# Mutating a minibinder against a DUF2190 domain-containing protein

The surface this binder covers, on a bacterial DUF2190 domain-containing protein, includes an exposed strand edge, several neighboring loops and the end of the chain. The binder has 64 residues.

Target sequence: MAAKYKVRDSEMLRTIIAPIATDTVIEAGDLVTVSSGLIIKAVAASTTLAFSPKAHVANSGTEIEVTVGNDFTLTGTMDVNFAAAYRGVEYDINDTTQTIDQGASVTKVLKVSIGADAGTVGTATGVNVRINKPCF

Starting binder: QKPLPQPFRFSDNAEVLESVVKDGIQYSLVKIEGYYYLFVQKGKTVRVFGVKEEDVEEVKKLLQ

The two are predicted to dock like this:
């Protein structure tokens, strides 16, 4: 299965090992959030994000390694084709797919890159974002 | 040898309650959005432990 998000450049990543909630399934490349002090898979309503480069099988352990902060770029998929007007705009994620939700800017957890390389006009994939509201 | 790794940088909404270094291990007790955490940094590895509110004062004493 293709990852939802991928680190664009691997330099200067900050990772932590944090407690994960029971019954939580994470796929490699998922976005995560903190709920009641524990890591869970992020949903549309999530107000903070972190990135999980590794999968977690539910209850396989009590901890997960996550990438934190707002100083690294992820490549993901938007729920519509990219347009130049989306550069630098803050968006929510969609439930389940965790795609960049062009139609929602309530939680503003992702910010589309400002530069010319933010995405390809007419294509929904390959959109570069940063986490705008980091966990921890 | 090499210098110690940089201390973990918390988000702006973190309230650092205690911060100490003991035997090369960096401990930080923080409150973030109503929940308490103990960050333990050994070299490049940072582990985060949840701390129940009722245990916060005991953890502070252990760090002092």
């Amino acid at each position: 299965m293709a990852a939802k998000y991928k680190v664009r450049d691997s330099e200067m990543l900050r990772t932590i090992i944090a407690p994960i909630a029971t019954d939580t399934v994470i796929e490699a490349g998922d976005l995560v959030t903190v709920s009641s002090g524990l890591i869970i898979k992020a949903v549309a309503a999530s107000t903070t994000l972190a990135f999980s480069p590794k999968a977690h099988v539910a209850n396989s352990g009590t901890e997960i390694e996550v990438t934190v902060g707002n100083d690294f770029t992820l490549t993901g998929t938007m729920d519509v084709n990219f347009a130049a007007a989306y550069r630098g705009v803050e968006y929510d994620i969609n439930d389940t797919t965790q795609t960049i939700d062009q139609g929602a800017s309530v939680t503003k957890v992702l910010k589309v890159s400002i530069g010319a390389d933010a995405g390809t006009v007419g294509t929904a994939t390959g959109v570069n974002v940063r986490i705008n509201k980091p966990c921890f | 040898q090499k210098p110690l790794p940089q201390p973990f940088r918390f988000s702006d909404n973190a309230e650092v309650l205690e911060s100490v270094v003991k035997d090369g291990i960096q401990y930080s007790l923080v409150k973030i959005e109503g929940y308490y955490y103990l960050f333990v940094q050994k070299g490049k590895t940072v582990r985060v432990f949840g701390v129940k509110e009722e245990d916060v004062e005991e953890v502070k004493k252990l760090l002092q």

All structures and binding outcomes here are predictions, with no experiment behind them. Each step mutates the parent, meaning the best binder so far, and is compared with it.

At the start, binder residues 46 to 48 pair with the target's strand around Ile17. Binder Phe8 rests on target Ile16 and Val68, while several other side chains gather around the target's last residue, Phe136.

## Step 1: Val14

Valine goes in place of Ala14, a loop residue with no steady target contact. The result is a poorer predicted binder. It has no reliable pose, and the parent's contacts do not explain why.

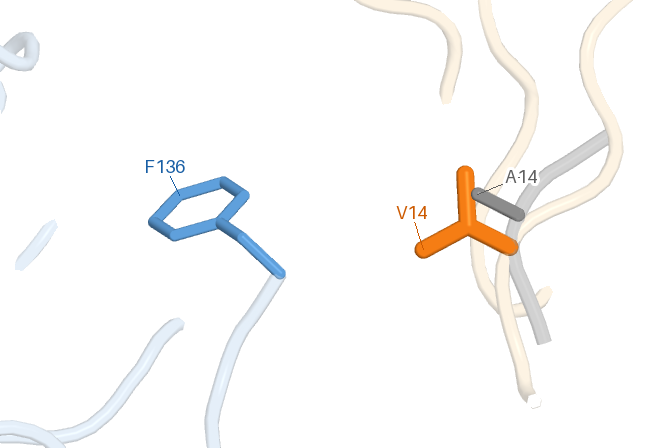
Valine in place of Ala14 near target Phe136, with the old side chain gray, the new one orange and the target blue. These views use one predicted model apiece and draw its polar contacts as dashes; the text follows the consensus of the predictions, so the two can differ.

## Step 2: Met10, Glu39 and Val50

Methionine goes in place of Phe10, glutamate in place of Phe39 and valine in place of Gly50. Phe10 grazes the target's Phe136, Phe39 packs against it, and Gly50 has no lasting contact.

This is a poorer predicted binder, with no dependable placement. A charge beside the target's ring is one possible cause.

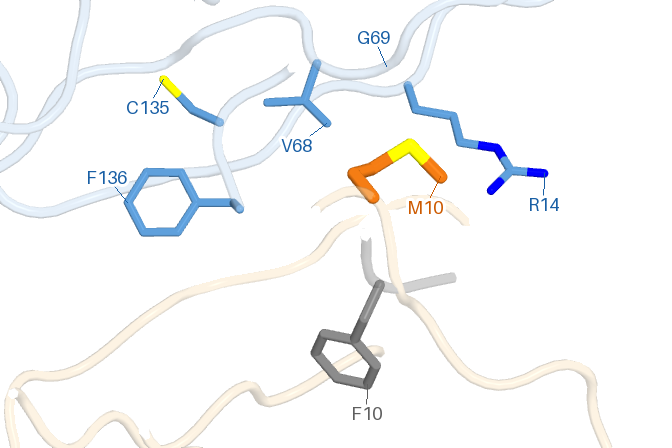
Methionine in place of Phe10, with target Arg14, Val68 and Phe136.

## Step 3: Tyr33

Tyrosine goes in place of Glu33, a loop residue that brushes the target's Thr48. The variant is a poorer predicted binder. Its pose is uncertain, and so light a contact offers little explanation.

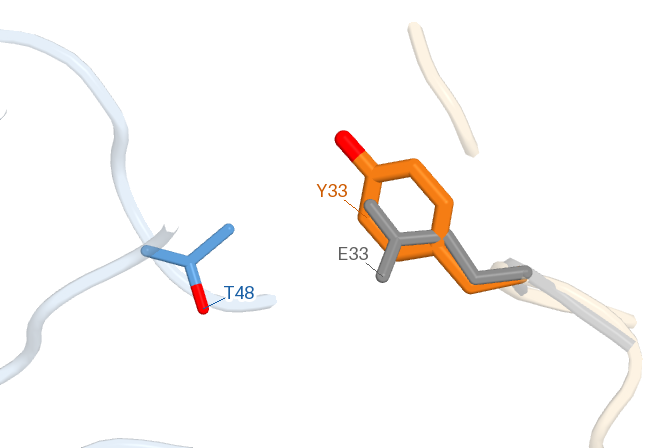
Tyrosine in place of Glu33, overlaid on the parent's pose beside target Thr48.

## Step 4: Val32, Leu37 and Leu50

This step puts valine in place of Ile32, leucine in place of Tyr37 and leucine in place of Gly50. Ile32 and Tyr37 both lean on the target's Phe136, Tyr37 also covers target Gly37, and Gly50 has no steady partner.

The combination is a poorer predicted binder and finds no clear pose. Losing the flat ring at 37 may contribute.

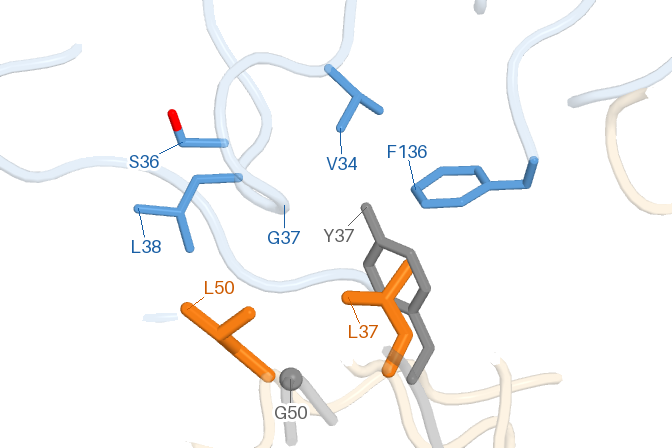
Leucine in place of Tyr37 and of Gly50, with target Val34, Gly37 and Phe136.

## Step 5: Asn3, Ala35 and Arg58

Asparagine goes in place of Pro3, alanine in place of Tyr35 and arginine in place of Glu58. Only Tyr35 holds steady contacts, against the target's Ser36 and Gly37.

Again the design is a poorer predicted binder, without a trustworthy pose. The cause could lie at that loop or within the binder's own fold.

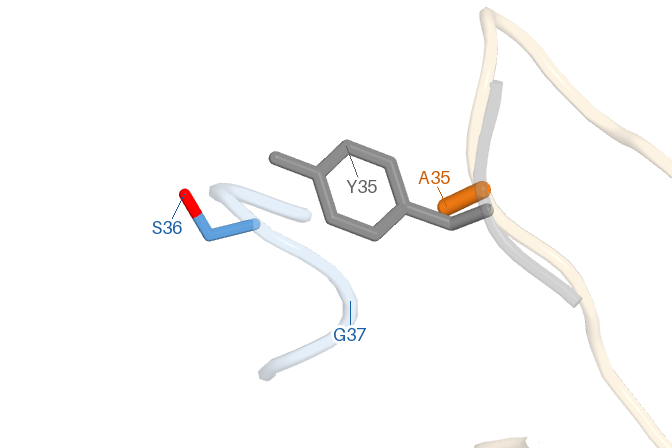
Alanine in place of Tyr35, beside target Ser36 and Gly37.

## Step 6: Ala32

Alanine goes in place of Ile32, which sits on the binder's second strand against the target's Phe136. This design is a far better predicted binder and becomes the parent.

Ala32 only skims Phe136, but binder Ala14 now packs against that ring, and Glu33 hydrogen-bonds to target Thr48. Ser11 stops packing against Phe136 while keeping its hydrogen bonds there. Removing the branched side chain may let the surrounding loops settle onto the target.

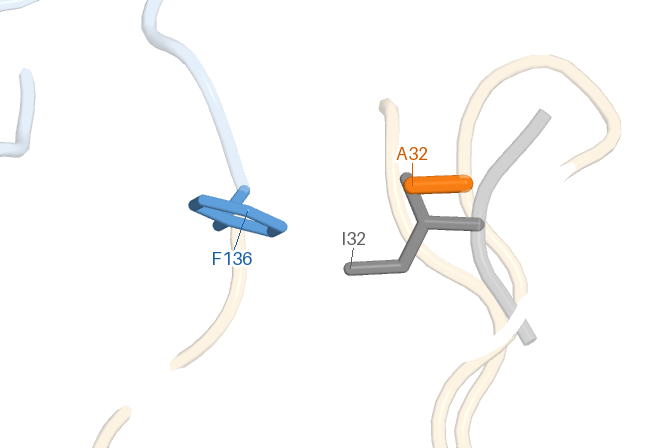
Alanine in place of Ile32, next to target Phe136.

## Step 7: Tyr46

Tyrosine goes in place of Val46, which packs against the target's Ile16 and pairs backbones with Ile17. That makes a far poorer predicted binder.

Tyr46 keeps the pairing and extends it to target Thr15, but loses the Ile16 packing. Elsewhere, binder Phe10 and Thr45 press closer to the target, and Glu33 loses its hydrogen bond. Extra backbone bonding apparently cannot replace valine's snug fit.

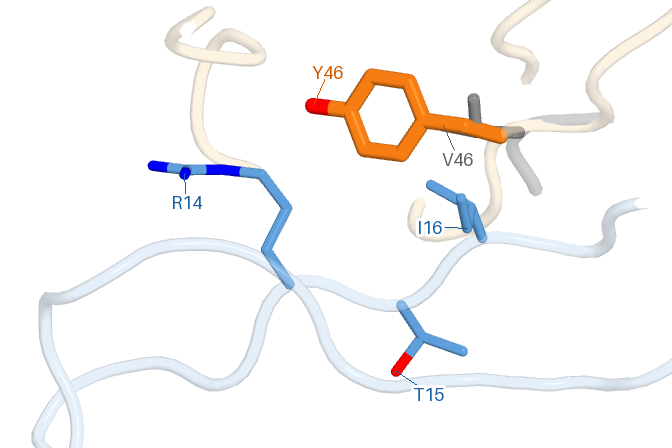
Tyrosine in place of Val46, with target Arg14, Thr15 and Ile16.

## Step 8: Tyr10, Ile45 and Ser46

Here tyrosine goes in place of Phe10, isoleucine in place of Thr45 and serine in place of Val46. Phe10 and Thr45 lightly touch the target's Phe136 and Ile17 respectively, while Val46 sits against its Ile16.

The outcome is a far poorer predicted binder with no settled pose. Small, polar serine is plausibly a weak partner for Ile16, though it is not tested alone.

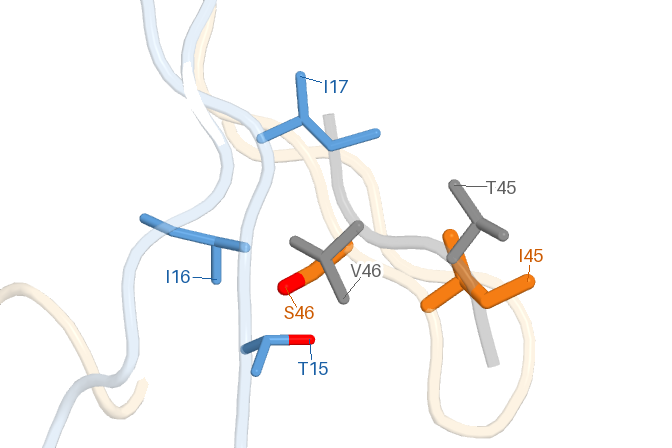
Serine in place of Val46 and isoleucine in place of Thr45, along target Thr15 to Ile17.

## Step 9: Ile8, His35 and Trp45

Isoleucine goes in place of Phe8, histidine in place of Tyr35 and tryptophan in place of Thr45. Phe8 spans the target's Ile16 and Val68, Tyr35 hydrogen-bonds to its Ser36, and Thr45 grazes its Ile17.

This too is a far poorer predicted binder, and its placement is unresolved. Isoleucine may lack the reach of Phe8.

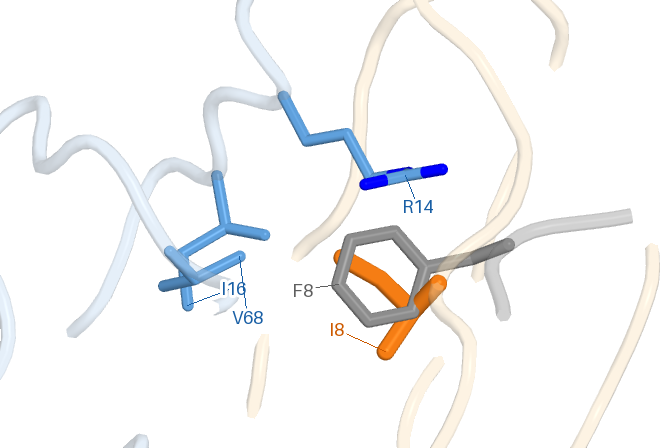
Isoleucine in place of Phe8, with target Arg14, Ile16 and Val68.

## Step 10: Val8, Phe37 and Lys47

The mutations are valine in place of Phe8, phenylalanine in place of Tyr37 and lysine in place of Arg47. Phe8 covers the target's Ile16 and Val68, and Tyr37 its Gly37 and Phe136. Arg47 lies on target Ile17 and forms a salt bridge with Glu63.

Together they give a poorer predicted binder. Phe37 and Lys47 preserve the old contacts, but Val8 merely brushes target Arg14, and Tyr35 loses its hydrogen bond. The vacated hydrophobic patch is the likeliest cost.

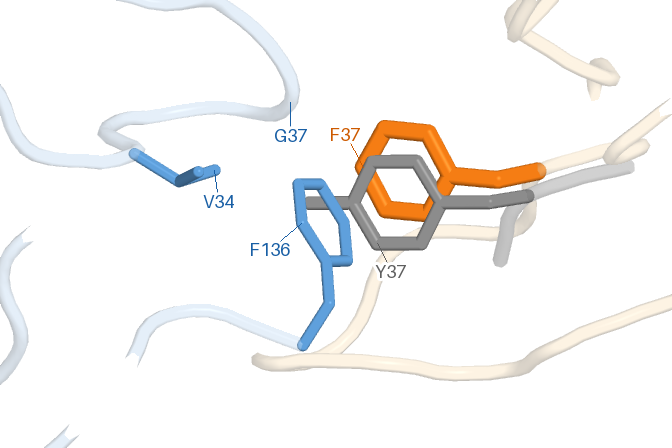
Phenylalanine in place of Tyr37, with target Val34, Gly37 and Phe136.

## Step 11: Val14

Valine again goes in place of Ala14, which in this parent packs against the target's Phe136. The variant is about as good a predicted binder, and the parent stays.

Val14 keeps that packing, while Glu33 loses its bond to target Thr48. The contrast with step 1 suggests that valine's effect depends on the residue at 32.

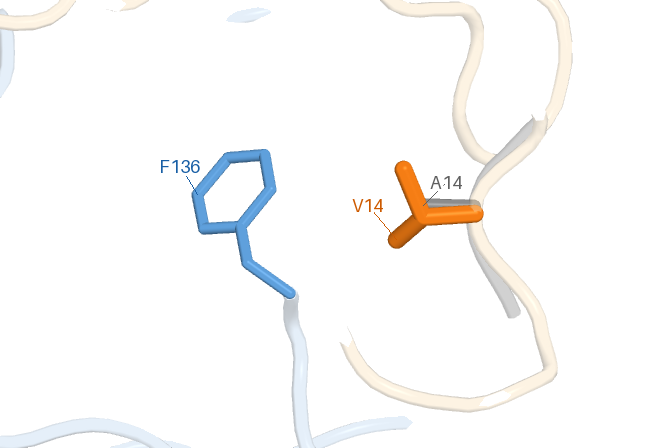
Valine in place of Ala14, beside target Phe136.

## Step 12: Asp11, Glu32 and Lys39

Aspartate goes in place of Ser11, glutamate in place of Ala32 and lysine in place of Phe39. All three originals meet the target's Phe136: Ser11 through hydrogen bonds to its backbone, Ala32 lightly and Phe39 by packing.

The design is a far poorer predicted binder and cannot be placed with confidence. Surrounding a hydrophobic ring with charges is probably costly.

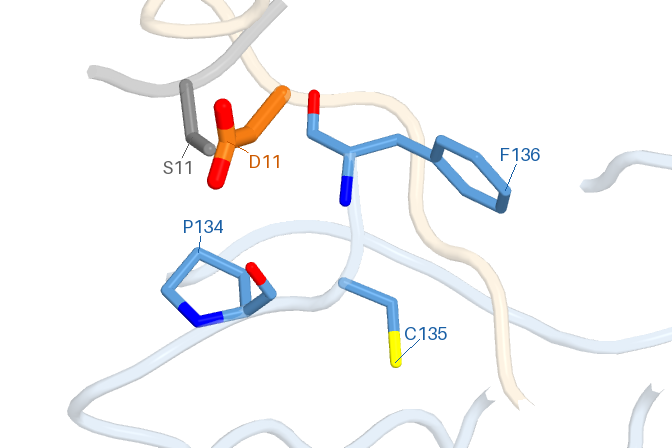
Aspartate in place of Ser11, overlaid on the parent's pose near target Pro134 to Phe136.

## Step 13: Glu9, Tyr32 and Ile33

This step puts glutamate in place of Arg9, tyrosine in place of Ala32 and isoleucine in place of Glu33. Arg9 sits near the target's like-charged Arg14, Ala32 skims its Phe136, and Glu33 bonds to its Thr48.

The result is a roughly equivalent predicted binder, so the parent is kept. Tyr32 packs against target Val34, Cys135 and Phe136 and bonds to the Phe136 backbone, and binder Phe8 also reaches Phe136. Glu9 only grazes target Arg14. Ile33 has no steady contact, Ala14 loses its packing, and Tyr35 its hydrogen bond. Gains and losses may cancel, so position 32 need not always be small.

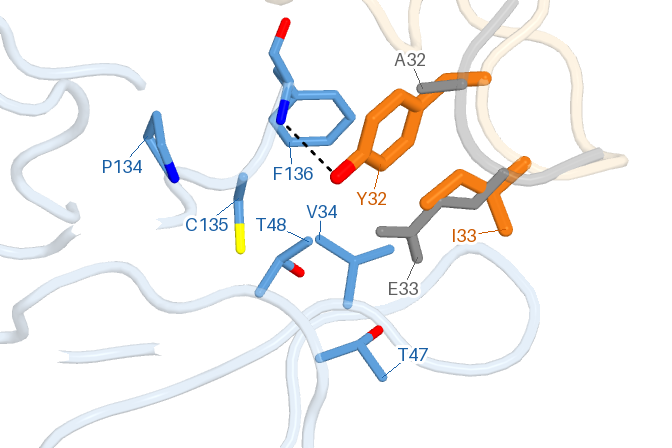
Tyrosine in place of Ala32 and isoleucine in place of Glu33, with target Val34, Thr48 and Phe136.

## Step 14: Tyr10, Trp35 and Pro39

Tyrosine goes in place of Phe10, tryptophan in place of Tyr35 and proline in place of Phe39. Phe10 brushes the target's Phe136, Phe39 packs against it, and Tyr35 bonds to target Ser36.

What emerges is a far poorer predicted binder with no reliable pose. Proline removes a ring contact and may also distort the binder's third strand.

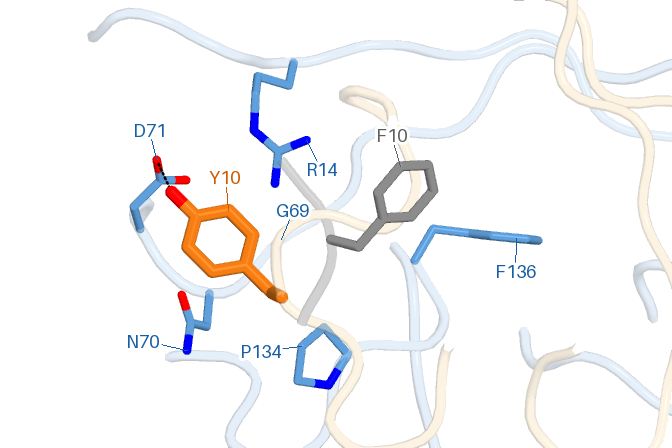
Tyrosine in place of Phe10, with target Arg14, Asp71 and Phe136.

## Step 15: Gln39

Glutamine goes in place of Phe39, the third-strand residue lying against the target's Phe136. This one mutation yields a far poorer predicted binder, lacking a clear pose.

Glutamine is uncharged, so the loss of aromatic packing seems sufficient to do the damage. That also fits the results with glutamate, lysine and proline here.

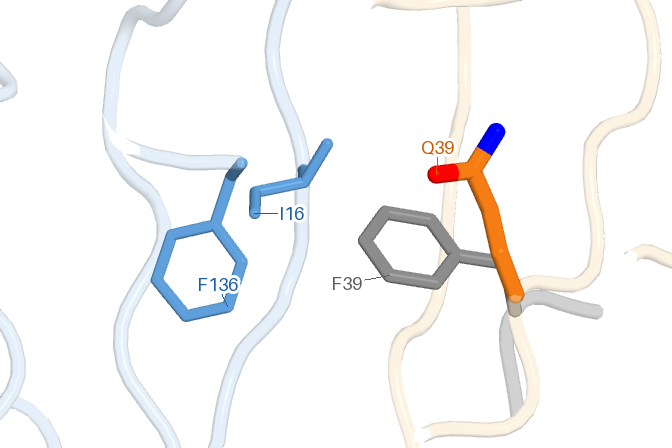
Glutamine in place of Phe39, with target Ile16 and Phe136.

## Step 16: Leu35, Leu46 and Trp48

Leucine goes in place of both Tyr35 and Val46, with tryptophan in place of Val48. Tyr35 bonds to the target's Ser36. The valines pair with its Ile17 backbone and pack against Ile16, with Val48 also touching Ala18.

The variant is a far poorer predicted binder, and its pose is uncertain. Larger side chains may hold the paired strands apart.

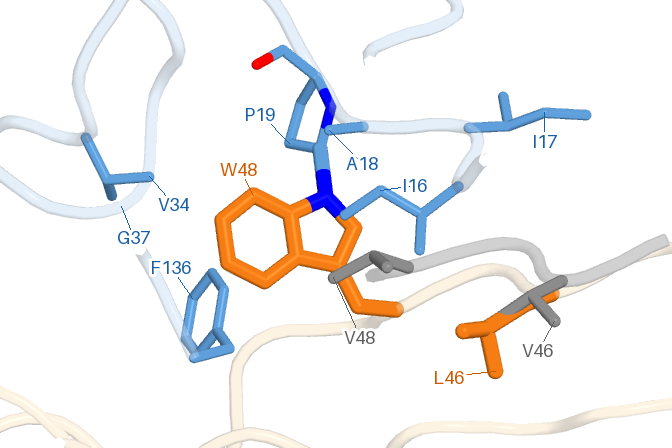
Tryptophan in place of Val48 and leucine in place of Val46, with target Ile16 to Pro19.

## Step 17: Thr13, Val37 and Met46

Threonine goes in place of Asn13, valine in place of Tyr37 and methionine in place of Val46. Asn13 grazes the target's Thr48, Pro134 and Phe136, Tyr37 covers its Gly37 and Phe136, and Val46 meets its Ile16.

This gives a far poorer predicted binder with no dependable placement. Losing the ring at 37 or the compact branch at 46 could explain it.

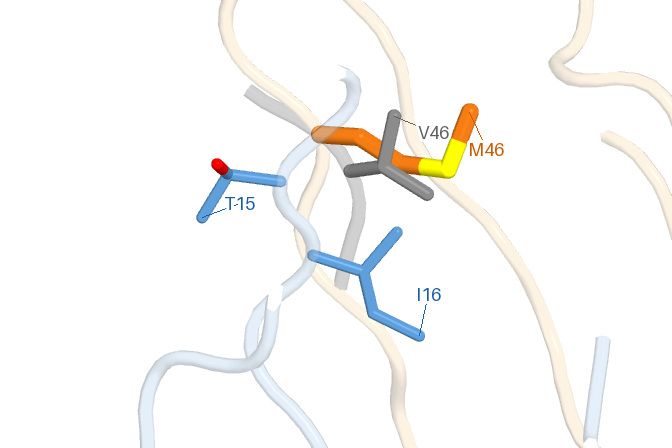
Methionine in place of Val46, beside target Thr15 and Ile16.

## Step 18: Asn4, Ser35 and Phe37

Asparagine goes in place of Leu4, serine in place of Tyr35 and phenylalanine in place of Tyr37. Leu4 has no steady contact, Tyr35 packs against and bonds to the target's Ser36, and Tyr37 covers its Gly37 and Phe136.

The design is a better predicted binder and becomes the parent. Ser35 hydrogen-bonds to the backbone of target Gly37, Phe37 keeps the ring contacts, and Glu33 gains packing against target Val34. Asn4 makes no steady contact. A short polar side chain may fit this target loop more closely, but no mutation here can be credited alone.

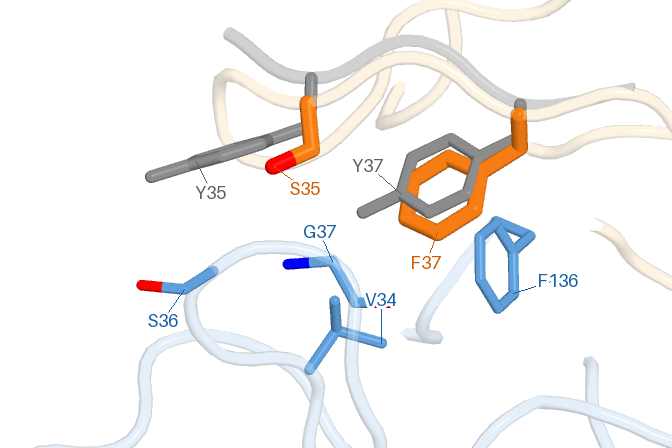
Phenylalanine in place of Tyr37 and serine in place of Tyr35, with target Ser36, Gly37 and Phe136.

## What this target wants

The best design carries Asn4, Ala32, Ser35 and Phe37. It is a far better predicted binder than the start, with a confidently modelled interface.

Final binder: QKPNPQPFRFSDNAEVLESVVKDGIQYSLVKAEGSYFLFVQKGKTVRVFGVKEEDVEEVKKLLQ

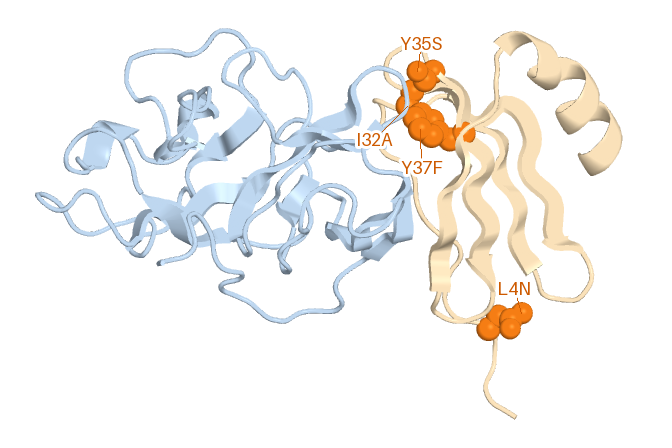
The final complex, with the target pale blue, the binder pale orange and the mutated side chains as orange spheres.

The predictions favor a strand that pairs with the target's Ile17, with compact valines at binder positions 46 and 48 against target Ile16. Between them, a positive side chain at 47 reaches target Glu63. Binder Phe8 supplies a broad ring across target Ile16 and Val68.

Around the target's Phe136, they favor aromatic rings at binder positions 37 and 39, with Ser11 bonding to its backbone. Alanine in place of Ile32 is the clearest single gain, although tyrosine is tolerated there alongside other mutations. At the rim, the best design uses Ser35 and Glu33 to hydrogen-bond to target Gly37 and Thr48.

The clearest things to avoid are a polar residue at binder position 39 and a bulky ring at 46. Evidence from combined mutations also argues against shrinking Phe8, removing the ring at 37, enlarging Val48 or placing charges around the target's Phe136.